Reshaping a nanobody against the flagellar protein FliS

The target was FliS, a flagellin chaperone, from an unclassified Planctomycetota bacterium; the sequence may cover only one domain. The site lay on helices, with a hydrophobic patch (isoleucine and leucines), a basic cluster (arginines and lysine), and a stretch mixing nonpolar side chains with glutamate. All structures and outcomes here came from computer prediction, and none was verified experimentally.

Target sequence: MSSKNPVAAYQETSLESAPPIKIVRLLYQSAIRRMEQARRLELPAQVAAFNEAIAKSDAIVTELRFSLDHSHSPDLCQRLEGLYLFVEERLGLAMGERNGEHLLPALTVMRTLLDAWEQVELQVGQAA

Starting nanobody: QVQLQESGGGLVMTGGSLRLSCAVSGRILAIFGMAWFRQAPGKEREFVSGMRWSGPSTYSADSVKDRFTISRDKTKNTVYLQMNSLKPEDTAVYYCAANIDDDLDGFRSPSDINYWGQGTQVTVSS

Co-folded model of the target and the binder:
């Protein structure tokens, strides 16, 4: 048995719904895109668009954190939870200080995790 | 985690009206795109109507755009499909659908949908 299946950190949905690993990948991609959008906006002229992009990314990361199923992979979920809380903190700082530079460490974390999830998704698809 | 549960289906006469409900659970509703699909016997599941959770704008398939209206109630976390002037060809299982990112173009194909409900049967008789 492989040591840990990261997909087990997130529960299954209905039979016809997209697999959890695909849902996680899509959420990561969306959060990253919105943070990247926020960093490209000119402040203060585009502060409304900046706040909207950050708020949507924050909602995604919060959903990822609250959707963790600690009963199946408690050590992995605890580590993921800590990383998500770090990202949420950076999102809050960026909005509160109107400064997209706070997003760079959050983007590094999210991009690193996305690459790991994409590798898992390829392996699950090949094993199926 | 997102769950969708449809209700309100049933038998209705041609020319009648019916309102479907879809209870939505989940934390990130503000970024959802919501839609209704339907599947008639022997046919593929097809798009009916959709909207962003955050905005009031809606879009509907040409075959229903004058008769069906999608809406939502943010306080009840519920999406509705008001179906008027029903015809026998509207007979189908109706499914609530959701996509996580409302900026996606994925509401036109069933294969691009992130979440599905269980479906509710609508039967229109003469």
């Amino acid at each position: 048995m492989s040591s840990k299946n990261p997909v087990a950190a997130y529960q299954e949905t209905s039979l016809e719904s997209a697999p959890p690993i695909k849902i996680v990948r899509l959420l990561y991609q969306s959060a990253i895109r919105r943070m990247e959008q926020a960093r490209r906006l000119e402040l203060p002229a585009q502060v409304a668009a900046f706040n909207e992009a950050i708020a949507k990314s924050d909602a995604i990361v919060t959903e990822l954190r609250f959707s963790l199923d600690h009963s199946h992979s408690p050590d992995l979920c605890q580590r993921l939870e800590g990383l998500y809380l770090f990202v949420e903190e950076r999102l809050g700082l960026a909005m509160g200080e109107r400064n997209g530079e706070h997003l760079l460490p959050a983007l590094t974390v999210m991009r690193t995790l996305l690459d790991a999830w994409e590798q898992v998704e390829l392996q699950v698809g090949q094993a199926a | 985690q997102v769950q969708l549960q449809e209700s309100g289906g049933g038998l209705v006469m041609t020319g009648g009206s019916l309102r479907l409900s879809c209870a939505v659970s989940g934390r990130i509703l503000a970024i959802f795109g919501m839609a209704w699909f339907r599947q008639a016997p022997g046919k593929e599941r097809e798009f009916v109507s959709g909207m962003r959770w955050s905005g009031p704008s809606t879009y509907s398939a040409d075959s229903v755009k004058d008769r069906f209206t999608i809406s939502r109630d943010k306080t009840k976390n519920t999406v509705y499909l008001q179906m008027n002037s029903l015809k026998p060809e509207d007979t189908a299982v109706y499914y609530c659908a959701a996509n996580i990112d409302d900026d996606l173009d994925g509401f036109r194909s069933p294969s691009d949908i992130n979440y599905w409900g269980q479906g509710t049967q609508v039967t229109v008789s003469s």

Residues are numbered sequentially along each chain, not by an antibody scheme. Initially, the binder's CDR3 loop set Ile100 and Tyr115 against the hydrophobic patch, and Asp101 and Asp102 against the target's Arg33, Arg34 and Lys56. CDR1 reached the target's Ile60, Glu63 and Phe66. Every change below was made in the binder and compared with the parent sequence, the best design up to that point.

The first trial changed isoleucine 100 to valine, serine 111 to aspartate and asparagine 114 to alanine, all in CDR3, and the modelled interaction got stronger. The binder shifted, and Val100 lay against the target's Leu26 and Leu27 instead of Ile23 and Leu27. Asp111 gained a backbone hydrogen bond to the target's Lys22, while position 114 lost one to Ala18. Smaller side chains may have let the loop settle differently, though no single change could be credited. This became the parent sequence.

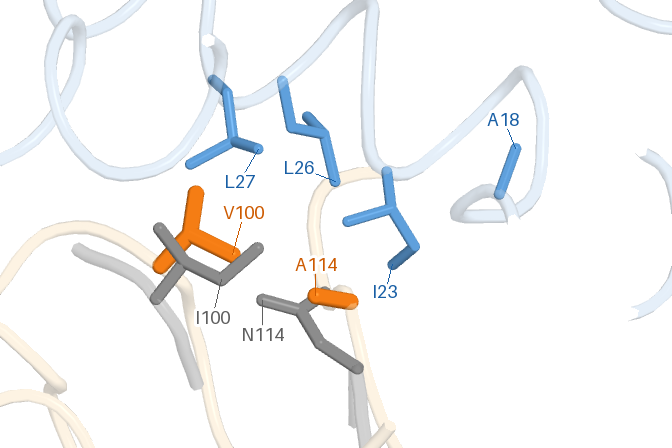
Isoleucine 100 to valine and asparagine 114 to alanine near the target's Ala18, Ile23, Leu26 and Leu27, with old side chains gray, new ones orange and target residues blue. In every panel, a dashed line is a polar contact in that particular model; the text counts only contacts that most of the models share.

Changing valine 100 to arginine and aspartate 102 to glutamate was predicted to be strongly deleterious. No reliable binding pose emerged. Val100 had rested on leucines, poor partners for a charge, and a longer acid might have misplaced Asp102's salt bridges to the target's Arg34 and Lys56.

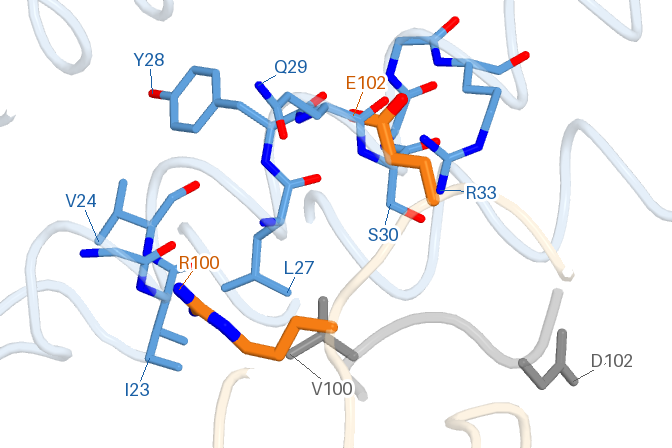
Valine 100 to arginine and aspartate 102 to glutamate, overlaid on the parent's pose near the target's Ile23, Leu27, Ser30 and Arg33.

Aspartate 101 to tryptophan, tried alone, underperformed badly in silico. Asp101 had hydrogen bonded to the target's Ser30 and formed salt bridges with Arg33 and Arg34. A bulky, neutral ring cannot replace that charge pairing, which probably explains why the binder could no longer be placed with confidence.

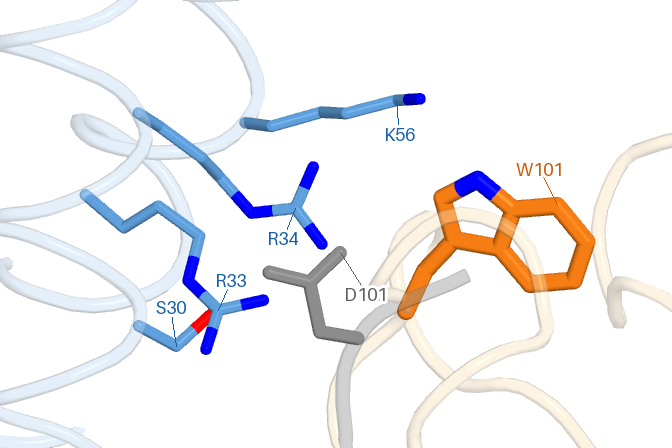
Aspartate 101 to tryptophan beside the target's Ser30, Arg33, Arg34 and Lys56.

Arginine 108 to lysine in CDR3 was predicted to be neutral. The charge was preserved and neither side chain consistently touched the target. The parent sequence was retained.

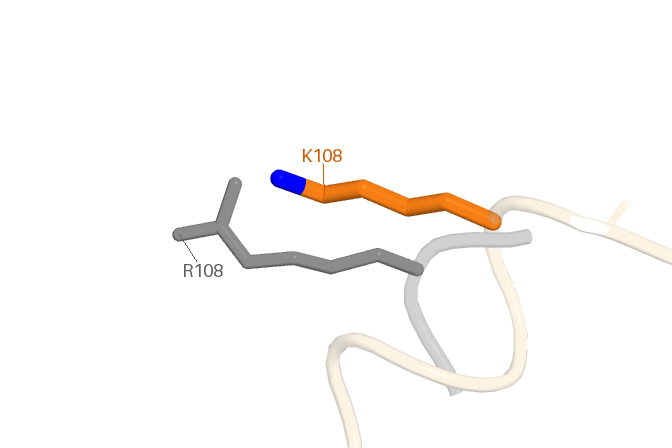
Arginine 108 to lysine, with no target residue near enough to draw.

The next trial changed isoleucine 31 to arginine, arginine 52 to tyrosine and alanine 114 to leucine, and was predicted to destabilize the complex greatly. The pose became uncertain. Replacing Arg52 in CDR2 removed a positive charge near the target's Lys56, but Arg31 put one where CDR1 had rested on the target's Ile60. Leu114 also added bulk near the hydrophobic patch, so the cause was unresolved.

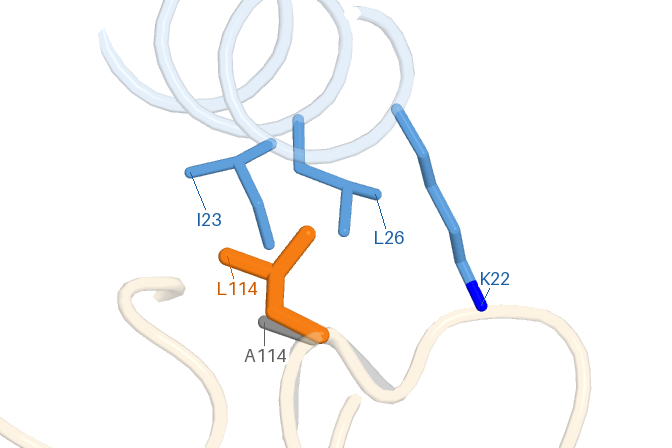
Alanine 114 to leucine, overlaid on the parent's pose near the target's Lys22, Ile23 and Leu26.

With tyrosine 115 changed to arginine, the modelled interaction got weaker. The ring had covered the target's Ile23, and the variant had no dependable pose. A charged side chain was presumably a poorer cover for that nonpolar surface.

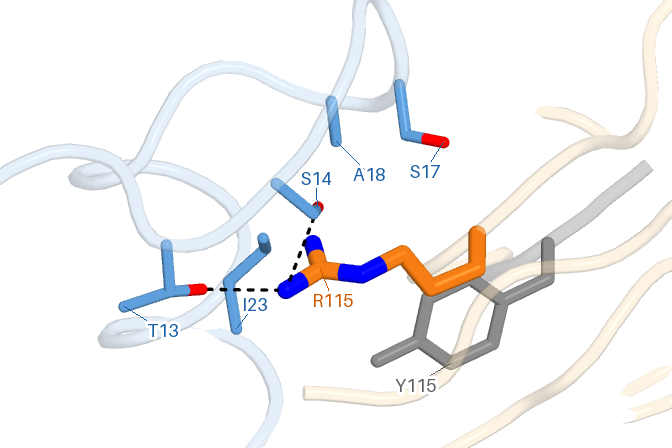
Tyrosine 115 to arginine near the target's Ser17, Ala18 and Ile23.

Aspartate 102 to glutamine was predicted to be highly deleterious by itself. Glutamine can form hydrogen bonds but not the salt bridges to the target's Arg34 and Lys56, and no convincing pose remained. Together with the glutamate trial, this suggested that charge, and perhaps short reach, mattered here.

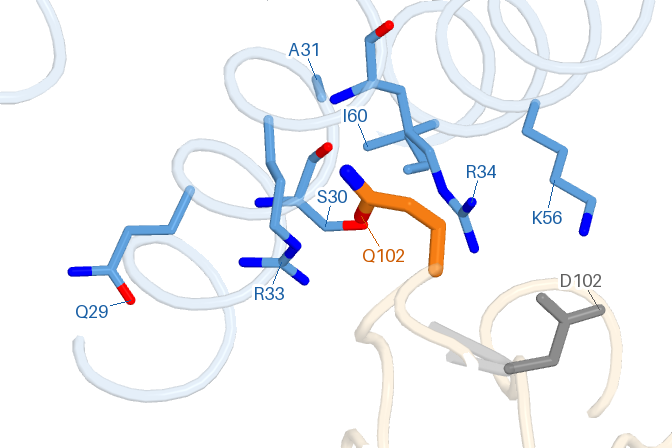
Aspartate 102 to glutamine, overlaid on the parent's pose near the target's Arg33, Arg34 and Lys56.

Asparagine 99 to serine with glycine 106 to arginine, both in CDR3, outperformed the parent sequence by a wide margin in silico. Position 99 made no lasting contact before or after, whereas Arg106 now lay against the target's Arg33. Arginines can stack despite their like charges, especially with acids nearby. In CDR1, Leu29 gained contact with the target's Ile60, and Ile31 with Arg34 and Lys56. Either change might have reshaped the loop, and both were carried forward.

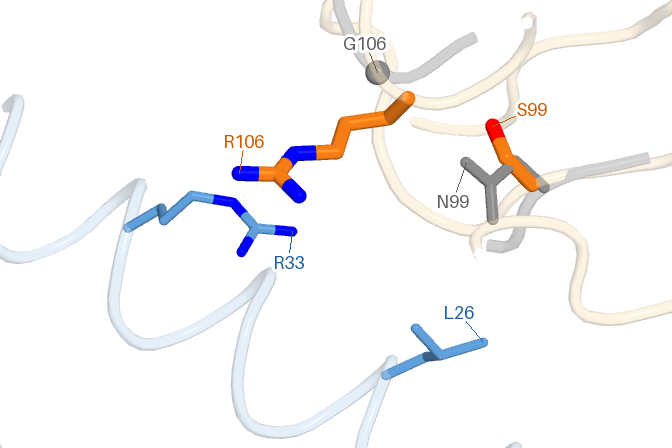
Asparagine 99 to serine and glycine 106 to arginine, with the target's Leu26 and Arg33.

Changing arginine 27 to lysine, aspartate 101 to glutamate and alanine 114 to isoleucine made the modelled interaction much weaker. Glu101 kept both salt bridges and Ile114 packed against the target's Ile23 and Leu26. However, the binder moved, its CDR1 contacts rearranged, and Lys27 lacked the salt bridge that Arg27 had made with the target's Glu63. Even conservative changes could evidently disturb the overall fit.

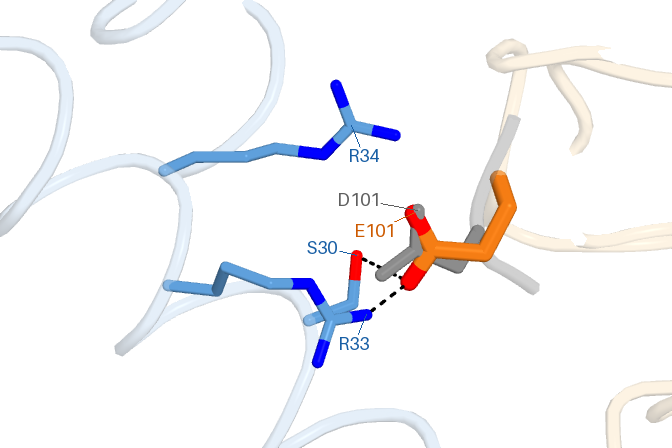
Aspartate 101 to glutamate beside the target's Ser30, Arg33 and Arg34.

Aspartate 103 to asparagine with tyrosine 115 to aspartate was predicted to destabilize the complex severely. Position 103 lost its faint contact with the target's Arg34, and Asp115 only grazed Ile23. The binder shifted and shed CDR1 contacts. Both replacements of Tyr115 had put a charge in place of a ring, consistent with a need for nonpolar cover.

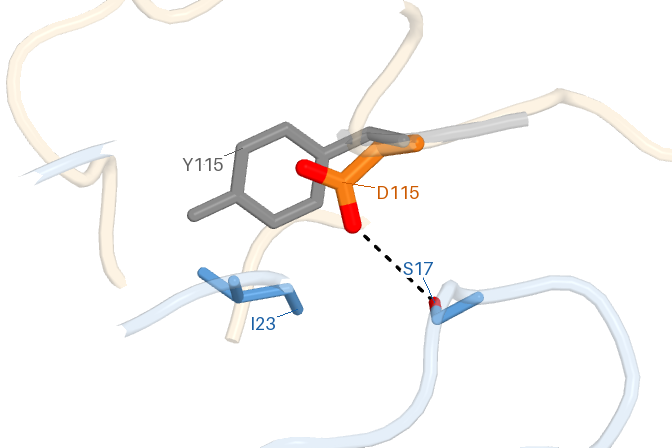
Tyrosine 115 to aspartate near the target's Ser17 and Ile23.

Leucine 29 to aspartate with isoleucine 113 to alanine fell far short of the parent sequence in silico. No trustworthy pose was found. Leu29 had packed on the target's Ile60, near Glu63, an unwelcoming place for an acid. Ile113 had only brushed the target's Lys22 and Leu26, but might have supported CDR3.

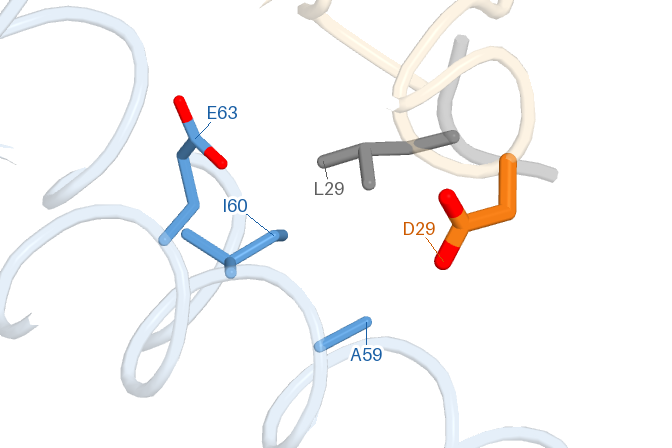
Leucine 29 to aspartate near the target's Ala59, Ile60 and Glu63.

When arginine 27 and aspartate 102 were both changed to tyrosine, the predicted effect was strongly deleterious. This removed the charges that paired with the target's Glu63 on one side and Arg34 and Lys56 on the other, plausibly why the pose was left undefined.

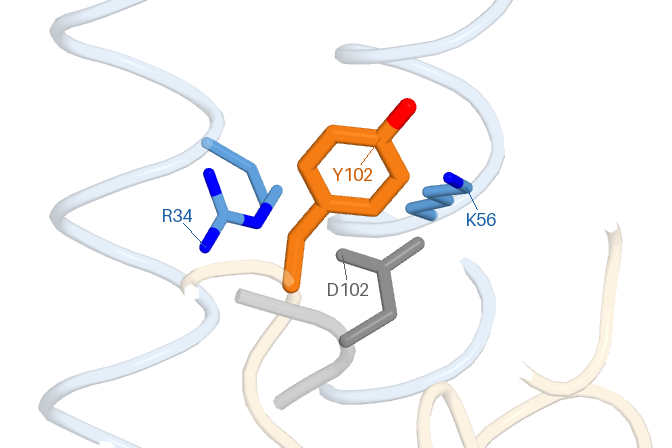
Aspartate 102 to tyrosine beside the target's Arg34 and Lys56.

Arginine 27 to tyrosine, valine 100 to leucine and alanine 114 to phenylalanine together underperformed heavily in silico. The binder found no clear placement. Besides giving up the salt bridge to the target's Glu63, it carried larger side chains at the hydrophobic patch, which may have crowded Val100's former seat, including its backbone hydrogen bond to the target's Ser30.

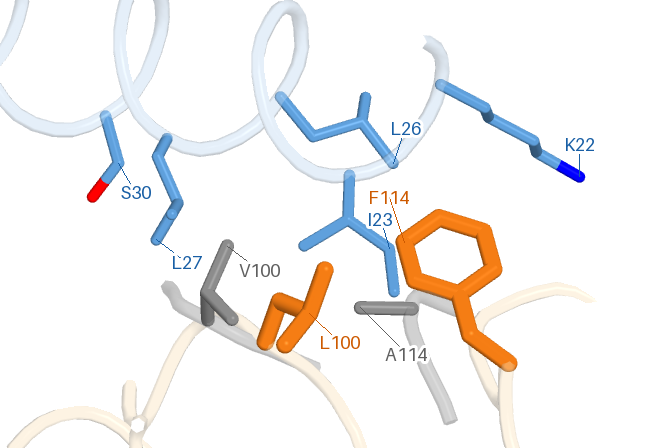
Valine 100 to leucine and alanine 114 to phenylalanine near the target's Ile23, Leu26, Leu27 and Ser30.

The modelled interaction became far weaker with aspartate 102 changed to threonine and arginine 106 to lysine. The pose was again unreliable. Threonine could not form salt bridges, and lysine lacked arginine's flat group for stacking on the target's Arg33. Since replacing Asp102 alone had been so costly, this said little about position 106.

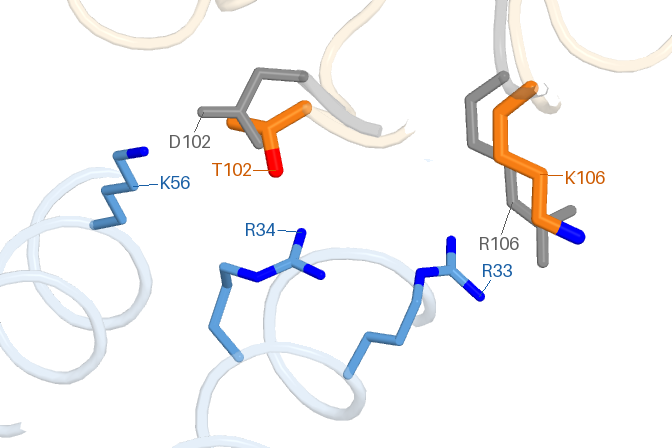
Aspartate 102 to threonine and arginine 106 to lysine near the target's Arg33, Arg34 and Lys56.

Tryptophan 53 to leucine in CDR2 was predicted to be beneficial. Neither residue made steady contact with the target, so the effect was probably indirect. The binder shifted: Arg27 gained packing on the target's Phe66 and a hydrogen bond to Ser67, Leu29 traded Ile60 for Ala59, and Ile31 left Arg34 and Lys56. This became the parent sequence.

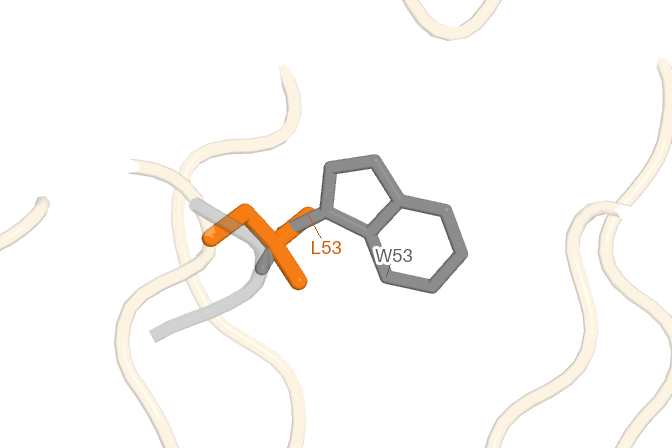
Tryptophan 53 to leucine, with no target residue within drawing range.

Arginine 27 to phenylalanine, serine 54 to glutamate and aspartate 112 to asparagine were together predicted to destabilize the complex. Phe27 still touched the target's Glu63 but lost the salt bridge and the contacts with Phe66 and Ser67. Glu54 brought a negative charge near the target's Glu52, while position 112 grazed Leu26 as before. Lost pairing and added repulsion could both have contributed.

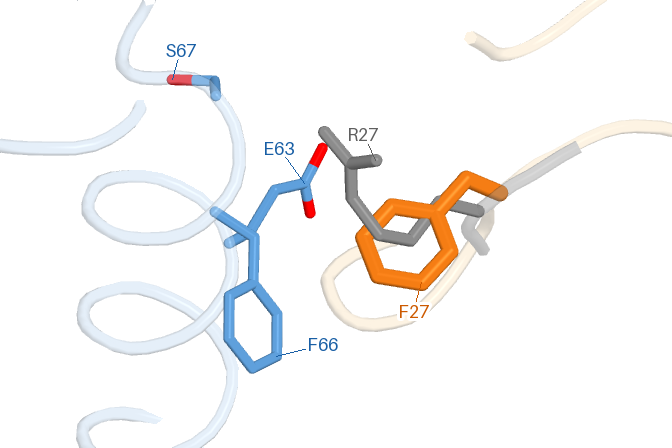
Arginine 27 to phenylalanine beside the target's Glu63, Phe66 and Ser67.

The best design was therefore the one completed by tryptophan 53 to leucine, also carrying Ser99, Val100, Arg106, Asp111 and Ala114. It far outperformed the start in silico, with a confidently predicted interface.

Final nanobody: QVQLQESGGGLVMTGGSLRLSCAVSGRILAIFGMAWFRQAPGKEREFVSGMRLSGPSTYSADSVKDRFTISRDKTKNTVYLQMNSLKPEDTAVYYCAASVDDDLDRFRSPDDIAYWGQGTQVTVSS

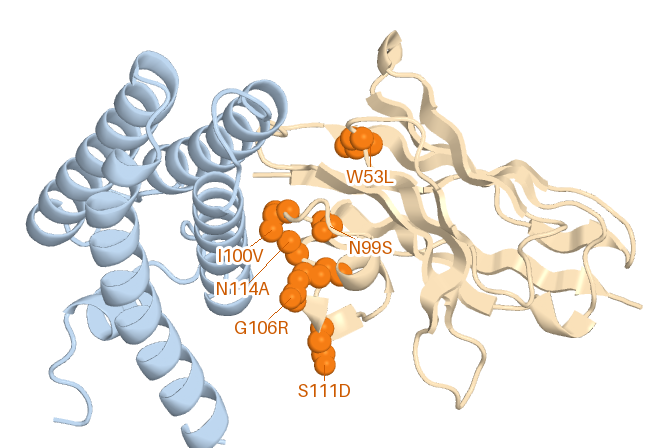
The final complex, with the target pale blue, the binder pale orange and side chains differing from the start as orange spheres.

Overall, the predictions favored short acids at binder positions 101 and 102, facing the target's Arg33, Arg34 and Lys56, and an aromatic ring at 115 over Ile23. Single changes supported keeping those three residues. Combined changes pointed, less firmly, to compact nonpolar residues at 100 and 114 on the hydrophobic patch, arginine at 27 against Glu63, leucine at 29 near Ala59 and Phe66, and arginine at 106 along Arg33. Away from the interface, leucine was preferred to tryptophan at 53. The predictions argued against neutralizing the paired charges, putting charges on nonpolar surfaces, and adding bulk at 100 or 114.